# Side-chain chemistry of a minibinder against a DUF4446 protein

A site built largely from β-strands poses a mixed chemical problem. Nonpolar side chains lie among charged ones and polar backbone groups, and a partner must compensate for the water it displaces from any polar group it covers. The DUF4446 domain-containing protein from the Parcubacteria group presents such a site.

Target sequence: MISFFNQNKKSPAAVSKESVKRIEQLEKKVLELSTRLEKLQLGMKKALVKVGVVRFNPFHETGGDQSFAIALLDEYNTGFVLMSHYMKDHNRVYAKPVVKGVSEYMLSEEEKEAMRKAMNPVRNSQE

Starting 77-residue minibinder: SEVVPIDFDDPEQIEAAKEALSKIDPDTLRRAVRALKDAKPEMSPDEIAFLLGYAARHVRTDGQPLPFDVKPPSDDD

The two are predicted to dock like this:
Amino acid sequence: MISFFNQNKKSPAAVSKESVKRIEQLEKKVLELSTRLEKLQLGMKKALVKVGVVRFNPFHETGGDQSFAIALLDEYNTGFVLMSHYMKDHNRVYAKPVVKGVSEYMLSEEEKEAMRKAMNPVRNSQE
Amino acid sequence: SEVVPIDFDDPEQIEAAKEALSKIDPDTLRRAVRALKDAKPEMSPDEIAFLLGYAARHVRTDGQPLPFDVKPPSDDD
């Protein structure tokens, strides 16, 4: 009727030790996942999320192919400006770094406009 | 100034470009590729994306402008 050795499994102290071990393992996993999440969040802050594009034709007199400038920047306005300038039989491409909205290299007017569009992402005229 | 030819079939350049592309927000990348495809219809979206990744890789690591020649795509008949 009554089982004195009701499974006789574990004293309260043994169960307590087992629970402490499980809690410690879960805490380690939570810490690991939190660290992974922080790294991912930091990477997202540095992702290139702003874009500005300008199309132009630098040889209007000859009717040459279209050229373009594009700026790709992160949330801190750091990234690059890429320009493709049509040359008779090829495109010459230049990529210039930008750090916090400033490039140490001279930017053409088209590159500056691409930067401005990227840093002011809109569509100001929409309203 | 030395011009570096881009080779869209070079496996090492492809892998470096893929790594750099992962740093670009996907919606931003799609918008950039679409805008550039409109400006340069003869370039495939993959070539445009490769160019963007290559530029992002080189500008971020050495900080110097690199001129590249990108010849118009030719289907080589």

All structures and binding changes described here are computational predictions, and none is an experimental observation. Each mutant is made from, and compared with, the best binder so far, called the parent sequence. The starting design cannot be placed on the target with confidence.

## The binder's helices, loops and strand

The predicted verdict on T28->W + A39->Q + L52->Q + K71->Q is weaker binding. The substitutions add bulk to helix 2, make a helix 3 position polar and remove a loop charge. Neither mutant nor parent has a reliable pose, so contacts cannot explain the loss.

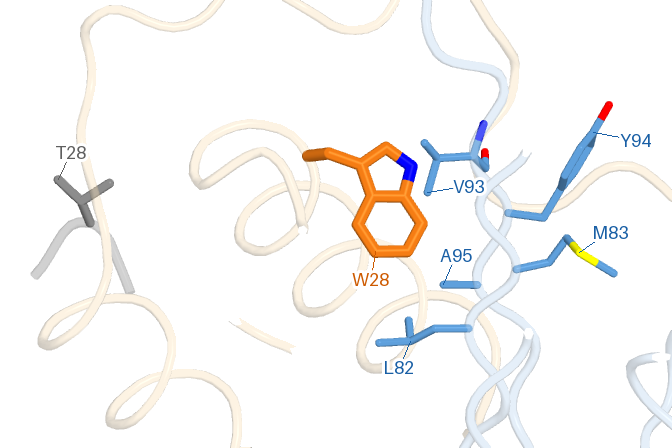
T28->W near target L82, M83, V93, Y94 and A95, with the old side chain gray, the new one orange and target residues blue. These views use one predicted model apiece and draw its polar contacts as dashes; the discussion ignores those that don't recur across predictions.

K40->M + L52->F + A56->Q + D69->E is flagged for a predicted loss of affinity. A loop lysine becomes nonpolar, two helix 3 side chains grow, and the acid on the binder's strand lengthens. Placement remains uncertain, and no single substitution can be blamed.

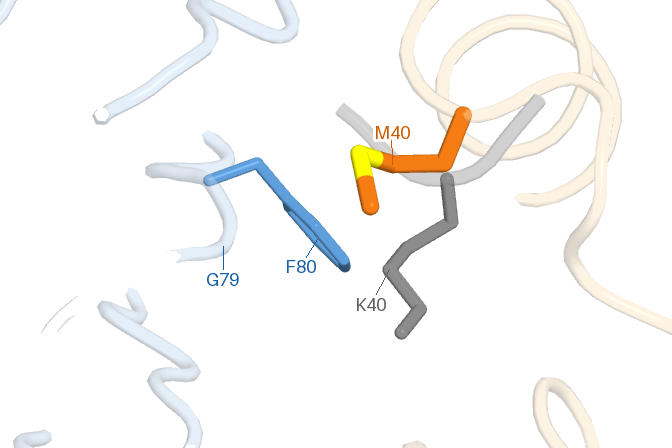
K40->M with target G79 and F80.

With A56->K, computed affinity for the target falls. A methyl group on helix 3 becomes a long, positively charged side chain, but there is no dependable model of what it meets.

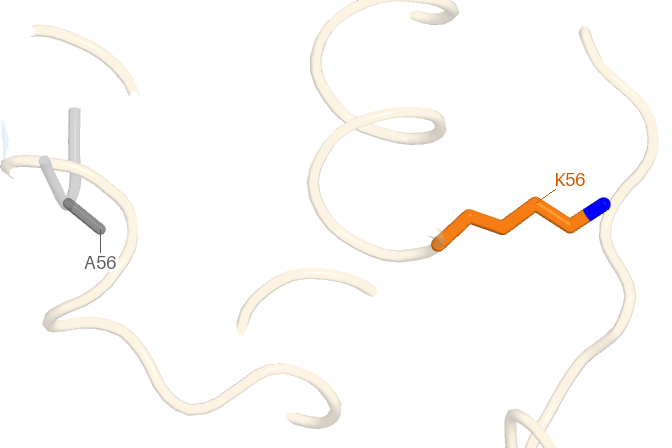
A56->K, with no target residue near enough to draw.

If the binder undergoes D69->R, its complex is expected to form less readily. This reverses a charge on the binder's strand. An acid may suit the position better, although the unresolved pose cannot show why.

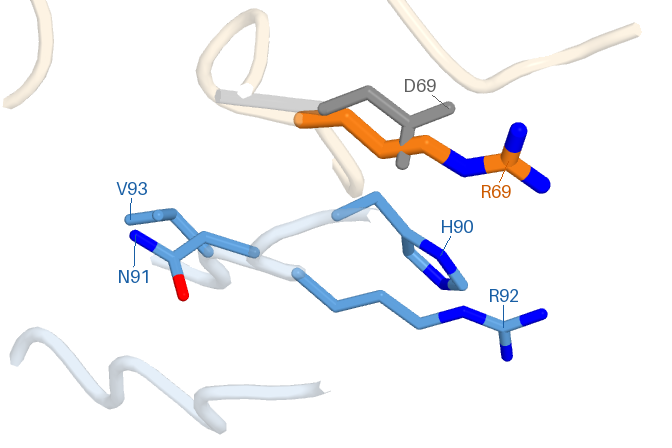
D69->R with target H90, N91, R92 and V93.

The K23->D + D25->N + L66->F + D69->R change is predicted to hurt binding. The same reversal now accompanies an opposite one in helix 1 and two loop substitutions, again without a trustworthy pose. D69->R may contribute, since it is unfavorable alone.

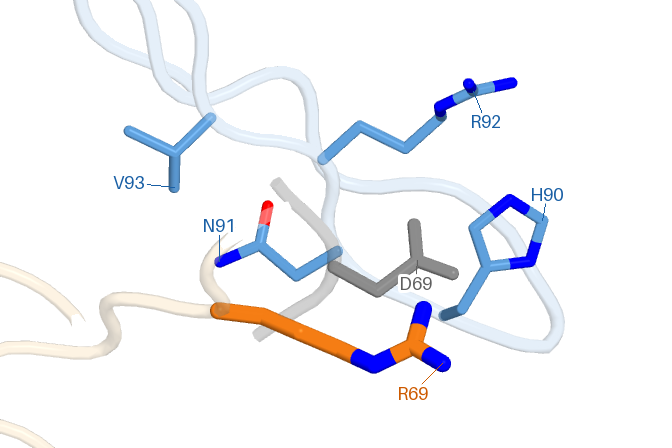
D69->R in the combined mutant, with target H90, N91, R92 and V93.

For P65->A, modelled binding holds about steady. Removing the proline ring should loosen this loop, but the binder's position stays undefined. The starting design remains the parent sequence.

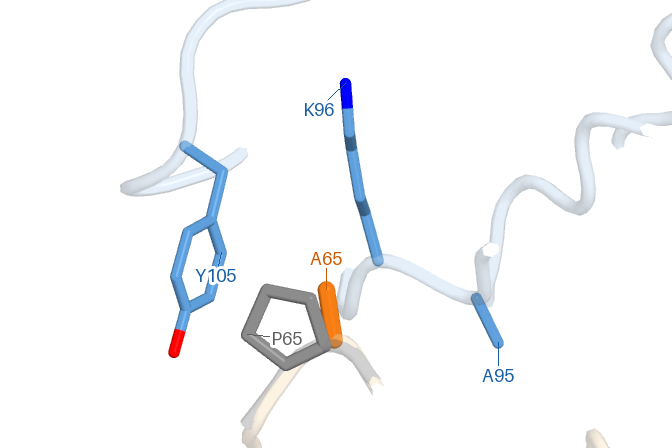
P65->A with target A95, K96 and Y105.

## The surface from target R55 to Y105

A39->Q registers a large predicted gain in affinity. The binder now adopts a credible pose, with the new glutamine on helix 2 resting against target R55. Its longer, neutral side chain may reach the arginine where alanine cannot, although that contact hardly explains so large an effect. The same substitution appears in the unfavorable first mutant, which shows how companions can mask a benefit. This mutant becomes the parent sequence.

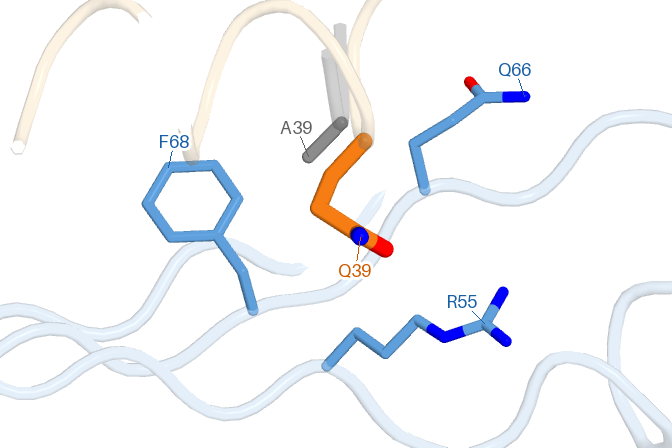
A39->Q with target R55, Q66 and F68.

With L36->A + Q39->G + A56->F + V59->T, computed affinity rises greatly. On helix 3, F56 keeps alanine's contact with target F80 and also reaches target L48, plausibly burying more nonpolar surface. Binder T59 lies against target F80, A95, K96 and P97, as valine does.

On helix 2, A36 retains target F68 but gives up I70, while G39 only grazes target R55 and G63 through Q66. In the following loop, binder P41 and M43 take over from K40 against target F68, and M43 meets target N91 as the lysine's hydrogen bond to it disappears. Smaller helix residues may let this loop resettle, but no substitution is isolated. All four are carried forward.

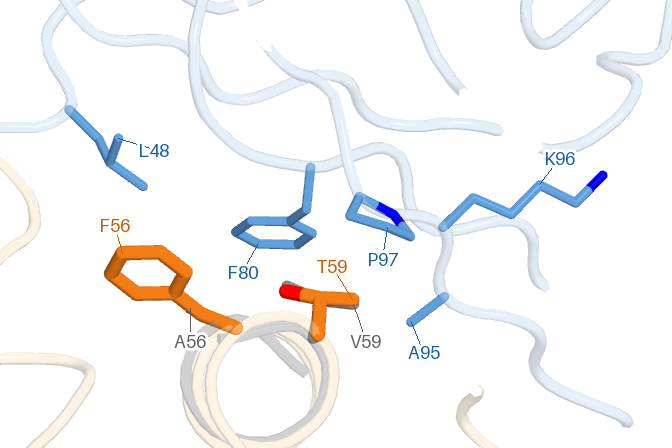
V59->T and A56->F with target L48, F80, A95, K96 and P97.

If the binder takes Q64->E, the complex should form about as readily, according to the prediction. Both glutamine and glutamate merely brush target Y105 from this loop, so the added charge probably stays in water. The substitution is not retained.

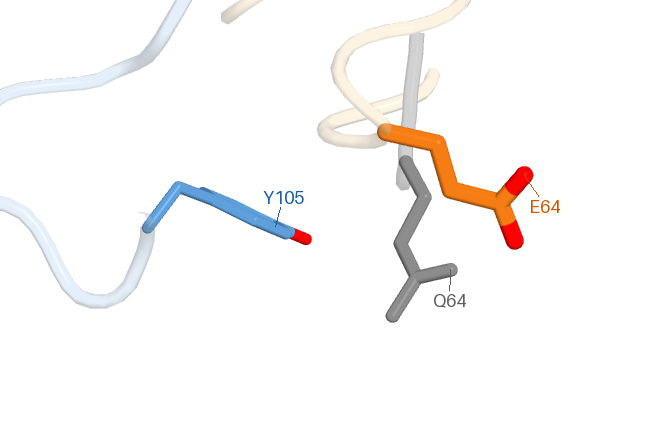
Q64->E with target Y105.

The M43->N change hurts predicted binding severely. The loop methionine lies against target F68 and N91, whereas asparagine keeps only a marginal touch on N91. The shorter, polar side chain presumably leaves the aromatic ring less covered. Binder E42 gains a hydrogen bond and packing with target Y86, evidently without compensating.

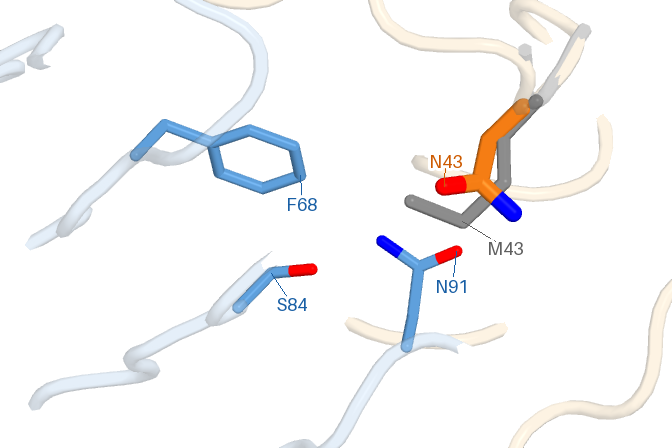
M43->N with target F68, S84 and N91.

## The target's nonpolar face and its edges

The computed verdict on L52->R is far weaker binding. From helix 3, leucine sits among target I70, L72, F80 and L82, and with arginine the binder can no longer be placed reliably. The likely cause is the cost of burying a charge in a patch that offers it no polar partner.

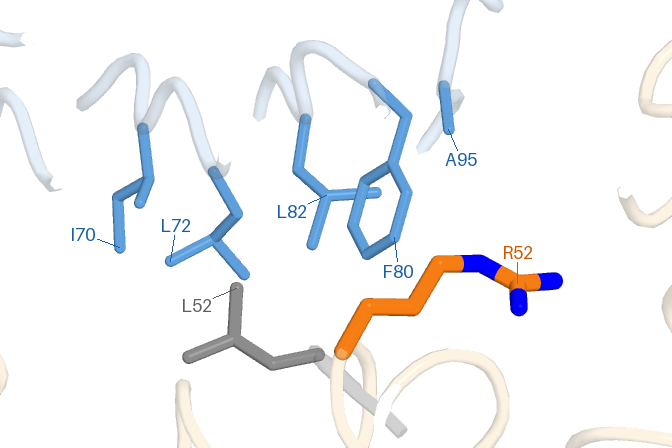
L52->R with target I70, L72, F80, L82 and A95.

R31->E + Q64->E + F68->I + K71->S is flagged for a large predicted loss of affinity. In the parent sequence, R31 on helix 2 leans on target V51, loop residue K71 meets target H90, and the binder's own F68, on its strand, both contacts target V93 and pairs with its backbone. The mutant shifts, and none of the substituted residues holds a steady contact. Binder M43, L51 and A55 also lose target N91, V93 and F80, respectively. Because Q64->E is roughly neutral alone, suspicion falls on the other three.

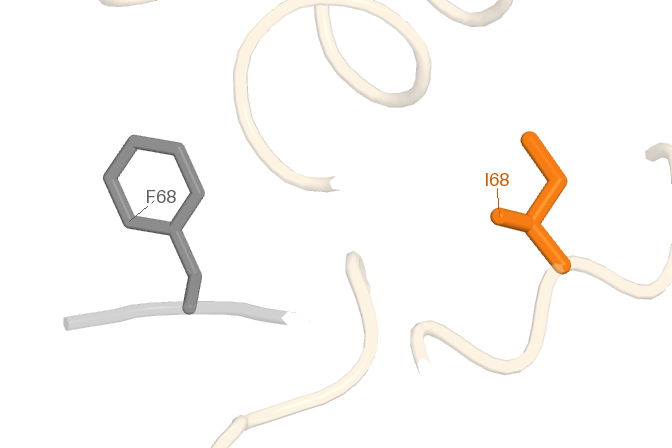
Binder F68->I, with no target residue near enough to draw.

With A35->E + A36->F + G39->K + L52->I, modelled affinity drops sharply. Helix 2 nevertheless gains interactions: E35 and D38 form salt bridges with target R55, and F36 reaches target I70 as well as F68. Against this, binder K39 brings a positive charge close to R55, and the β-branched I52 only skims target L72 and F80. Binder P41 and M43 also leave target F68 as K40 returns to target N91. New salt bridges apparently cannot offset repulsion and poorer nonpolar packing, although the effects are not separable.

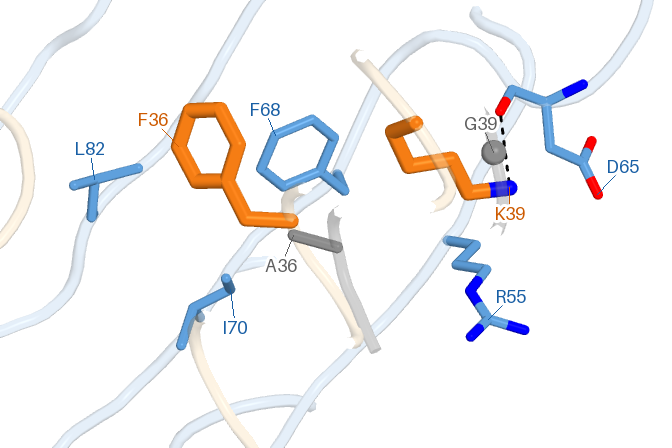
G39->K and A36->F with target R55, D65, F68, I70 and L82.

If the binder undergoes D25->E + K37->P + L52->F + D69->N, its complex is expected to form far less readily. In the parent sequence, loop residue D25 makes a backbone hydrogen bond with target L48 and touches V49, while D69 forms a salt bridge with target R92. Binder K37 has no stable target contact, but proline there could distort helix 2, and asparagine lacks the charge for the salt bridge. The mutant has no convincing pose, so these causes, and the role of F52, remain conjectural.

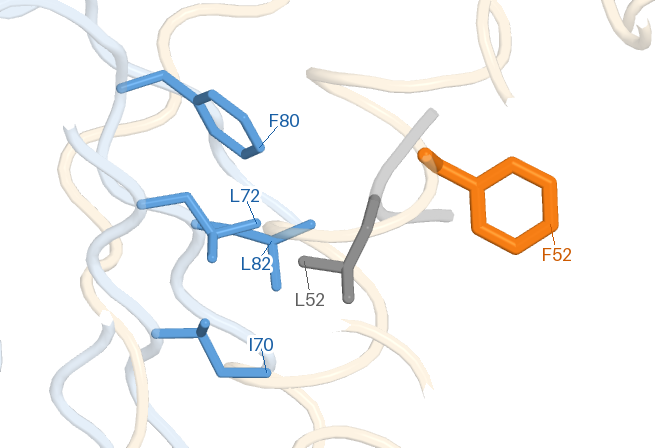
L52->F with target I70, L72, F80 and L82.

The T28->Q change is predicted to hurt binding greatly. This helix 2 threonine hydrogen-bonds to the backbone of target V49 and fits against V49 and V51, whereas glutamine leaves the binder's placement uncertain. Threonine holds a hydroxyl and a methyl close to its own backbone, and glutamine is probably too long to serve both roles. The parent sequence is unchanged.

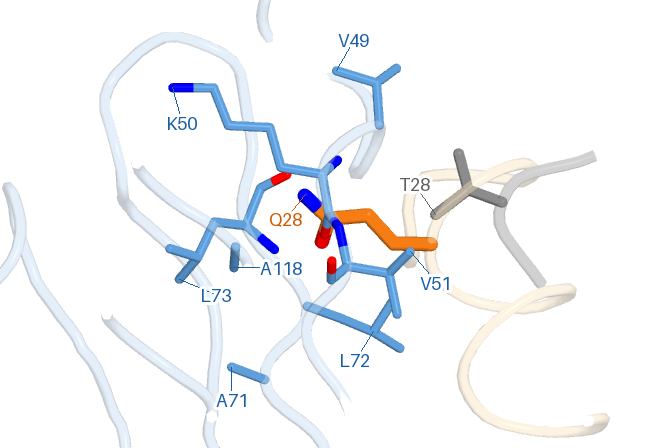
T28->Q with target V49, K50, V51, A71, L72, L73 and A118.

## Helix 3 and the flanking loops

For K23->F + K40->M + L52->F + L66->V, the predicted verdict is improved binding. Binder F52 covers the same target residues as leucine (I70, L72, F80 and L82) with a larger surface, and A32 now meets target L72. Where binder K40 only grazes target Q66, M40 settles against target F68 and N91, replacing the contacts of P41 and M43. Position 23 on helix 1 keeps its backbone hydrogen bond with target L48, and loop residue V66 gains a faint contact with target V93.

Fuller nonpolar burial is a reasonable explanation, but the credit cannot be divided. L52->F also occurs in two unfavorable mutants, once with K40->M, so context seems to matter. All four substitutions enter the parent sequence.

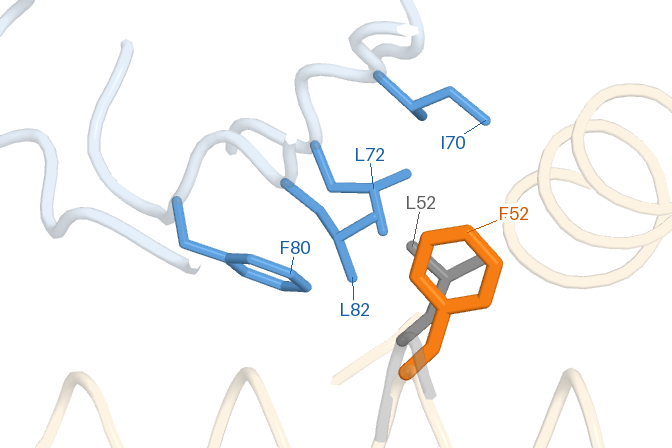
L52->F among target I70, L72, F80 and L82.

T59->E registers a large predicted loss of affinity. Threonine on helix 3 contacts target F80, A95, K96 and P97, while glutamate keeps only K96 and P97 and forms no salt bridge with the lysine. Since valine makes the same contacts as threonine, a compact, branched shape appears to matter more here than complementary charge.

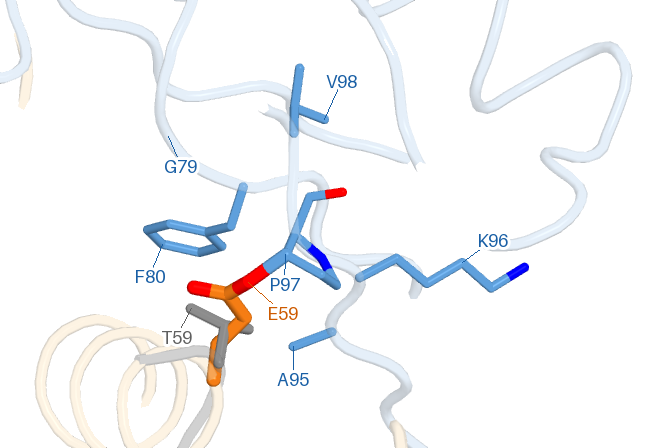
T59->E with target G79, F80, A95, K96, P97 and V98.

With D25->E + M40->N + A55->G + F68->G, computed affinity falls steeply. No reliable pose remains. In the parent sequence, D25 bonds to the backbone of target L48, M40 covers target F68 and N91, A55 lightly touches target F80, L82 and A95, and binder F68 pairs with target V93. Asparagine removes nonpolar surface, and the glycines may destabilize helix 3 and the strand, but their individual effects are unknown.

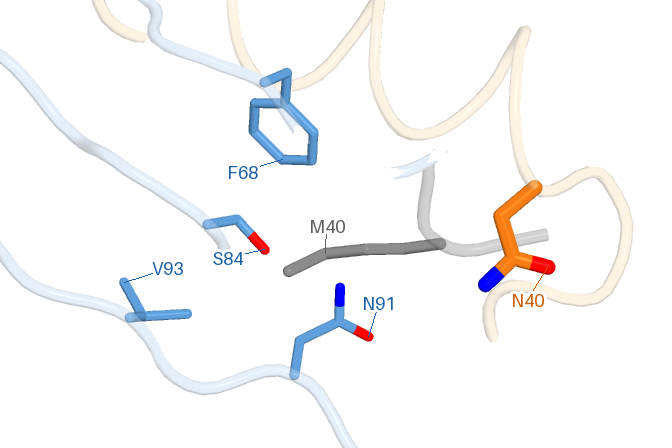
M40->N with target F68, S84, N91 and V93.

If the binder takes F23->M + G39->A + F52->Y + Q64->M, the complex is predicted to form far less readily. The mutant cannot be positioned with confidence. Tyrosine would bring a hydroxyl into the nonpolar patch that F52 occupies, and a methyl at position 39 might disturb the backbone hydrogen bond from G39 to target N91. Binder F23 and Q64 offer only a backbone bond to target L48 and a glancing contact with target Y105, so their replacement seems a less likely cause. The parent sequence is kept.

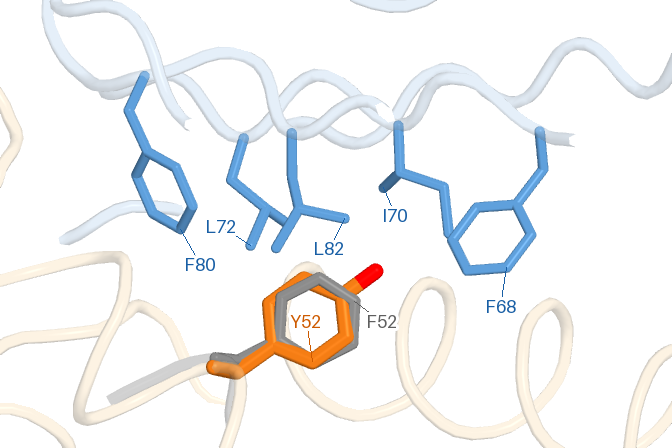
F52->Y with target F68, I70, L72, F80 and L82.

## The assembled interface

The best design overall carries K23->F + L36->A + A39->G + K40->M + L52->F + A56->F + V59->T + L66->V. It has a confidently modelled interface and is predicted to bind far better than the start.

Final sequence: SEVVPIDFDDPEQIEAAKEALSFIDPDTLRRAVRAAKDGMPEMSPDEIAFLFGYAFRHTRTDGQPVPFDVKPPSDDD

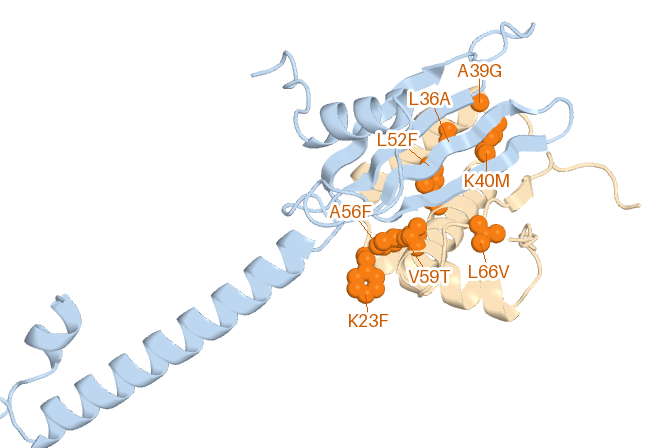
The whole final complex, with the target pale blue, the binder pale orange and side chains that differ from the start as orange spheres.

The predictions favor a binder that covers the target's nonpolar strands with closely fitting side chains. Helix 3 supplies phenylalanine or leucine at 52 for target I70, L72, F80 and L82, phenylalanine at 56 for target L48 and F80, and a compact, branched residue at 59. Helix 2 does best with threonine at 28, against target V49 and V51. Small residues at binder positions 36 and 39 accompany a loop methionine, at 40 or 43, on target F68, although glutamine at 39 is also favorable in the starting background.

At the edges, the favored design makes backbone hydrogen bonds from positions 23 and 25 to target L48, and from 68 and 70 to target V93 and N91, with an acid at 69 facing target R92. The predictions argue against a charged or polar group at binder position 52, longer polar side chains at 28 and 59, and asparagine in place of the contacting methionine. Less certainly, since the evidence comes from combined substitutions, they disfavor lysine beside target R55, proline within helix 2, and glycine within helix 3 or the binder's strand.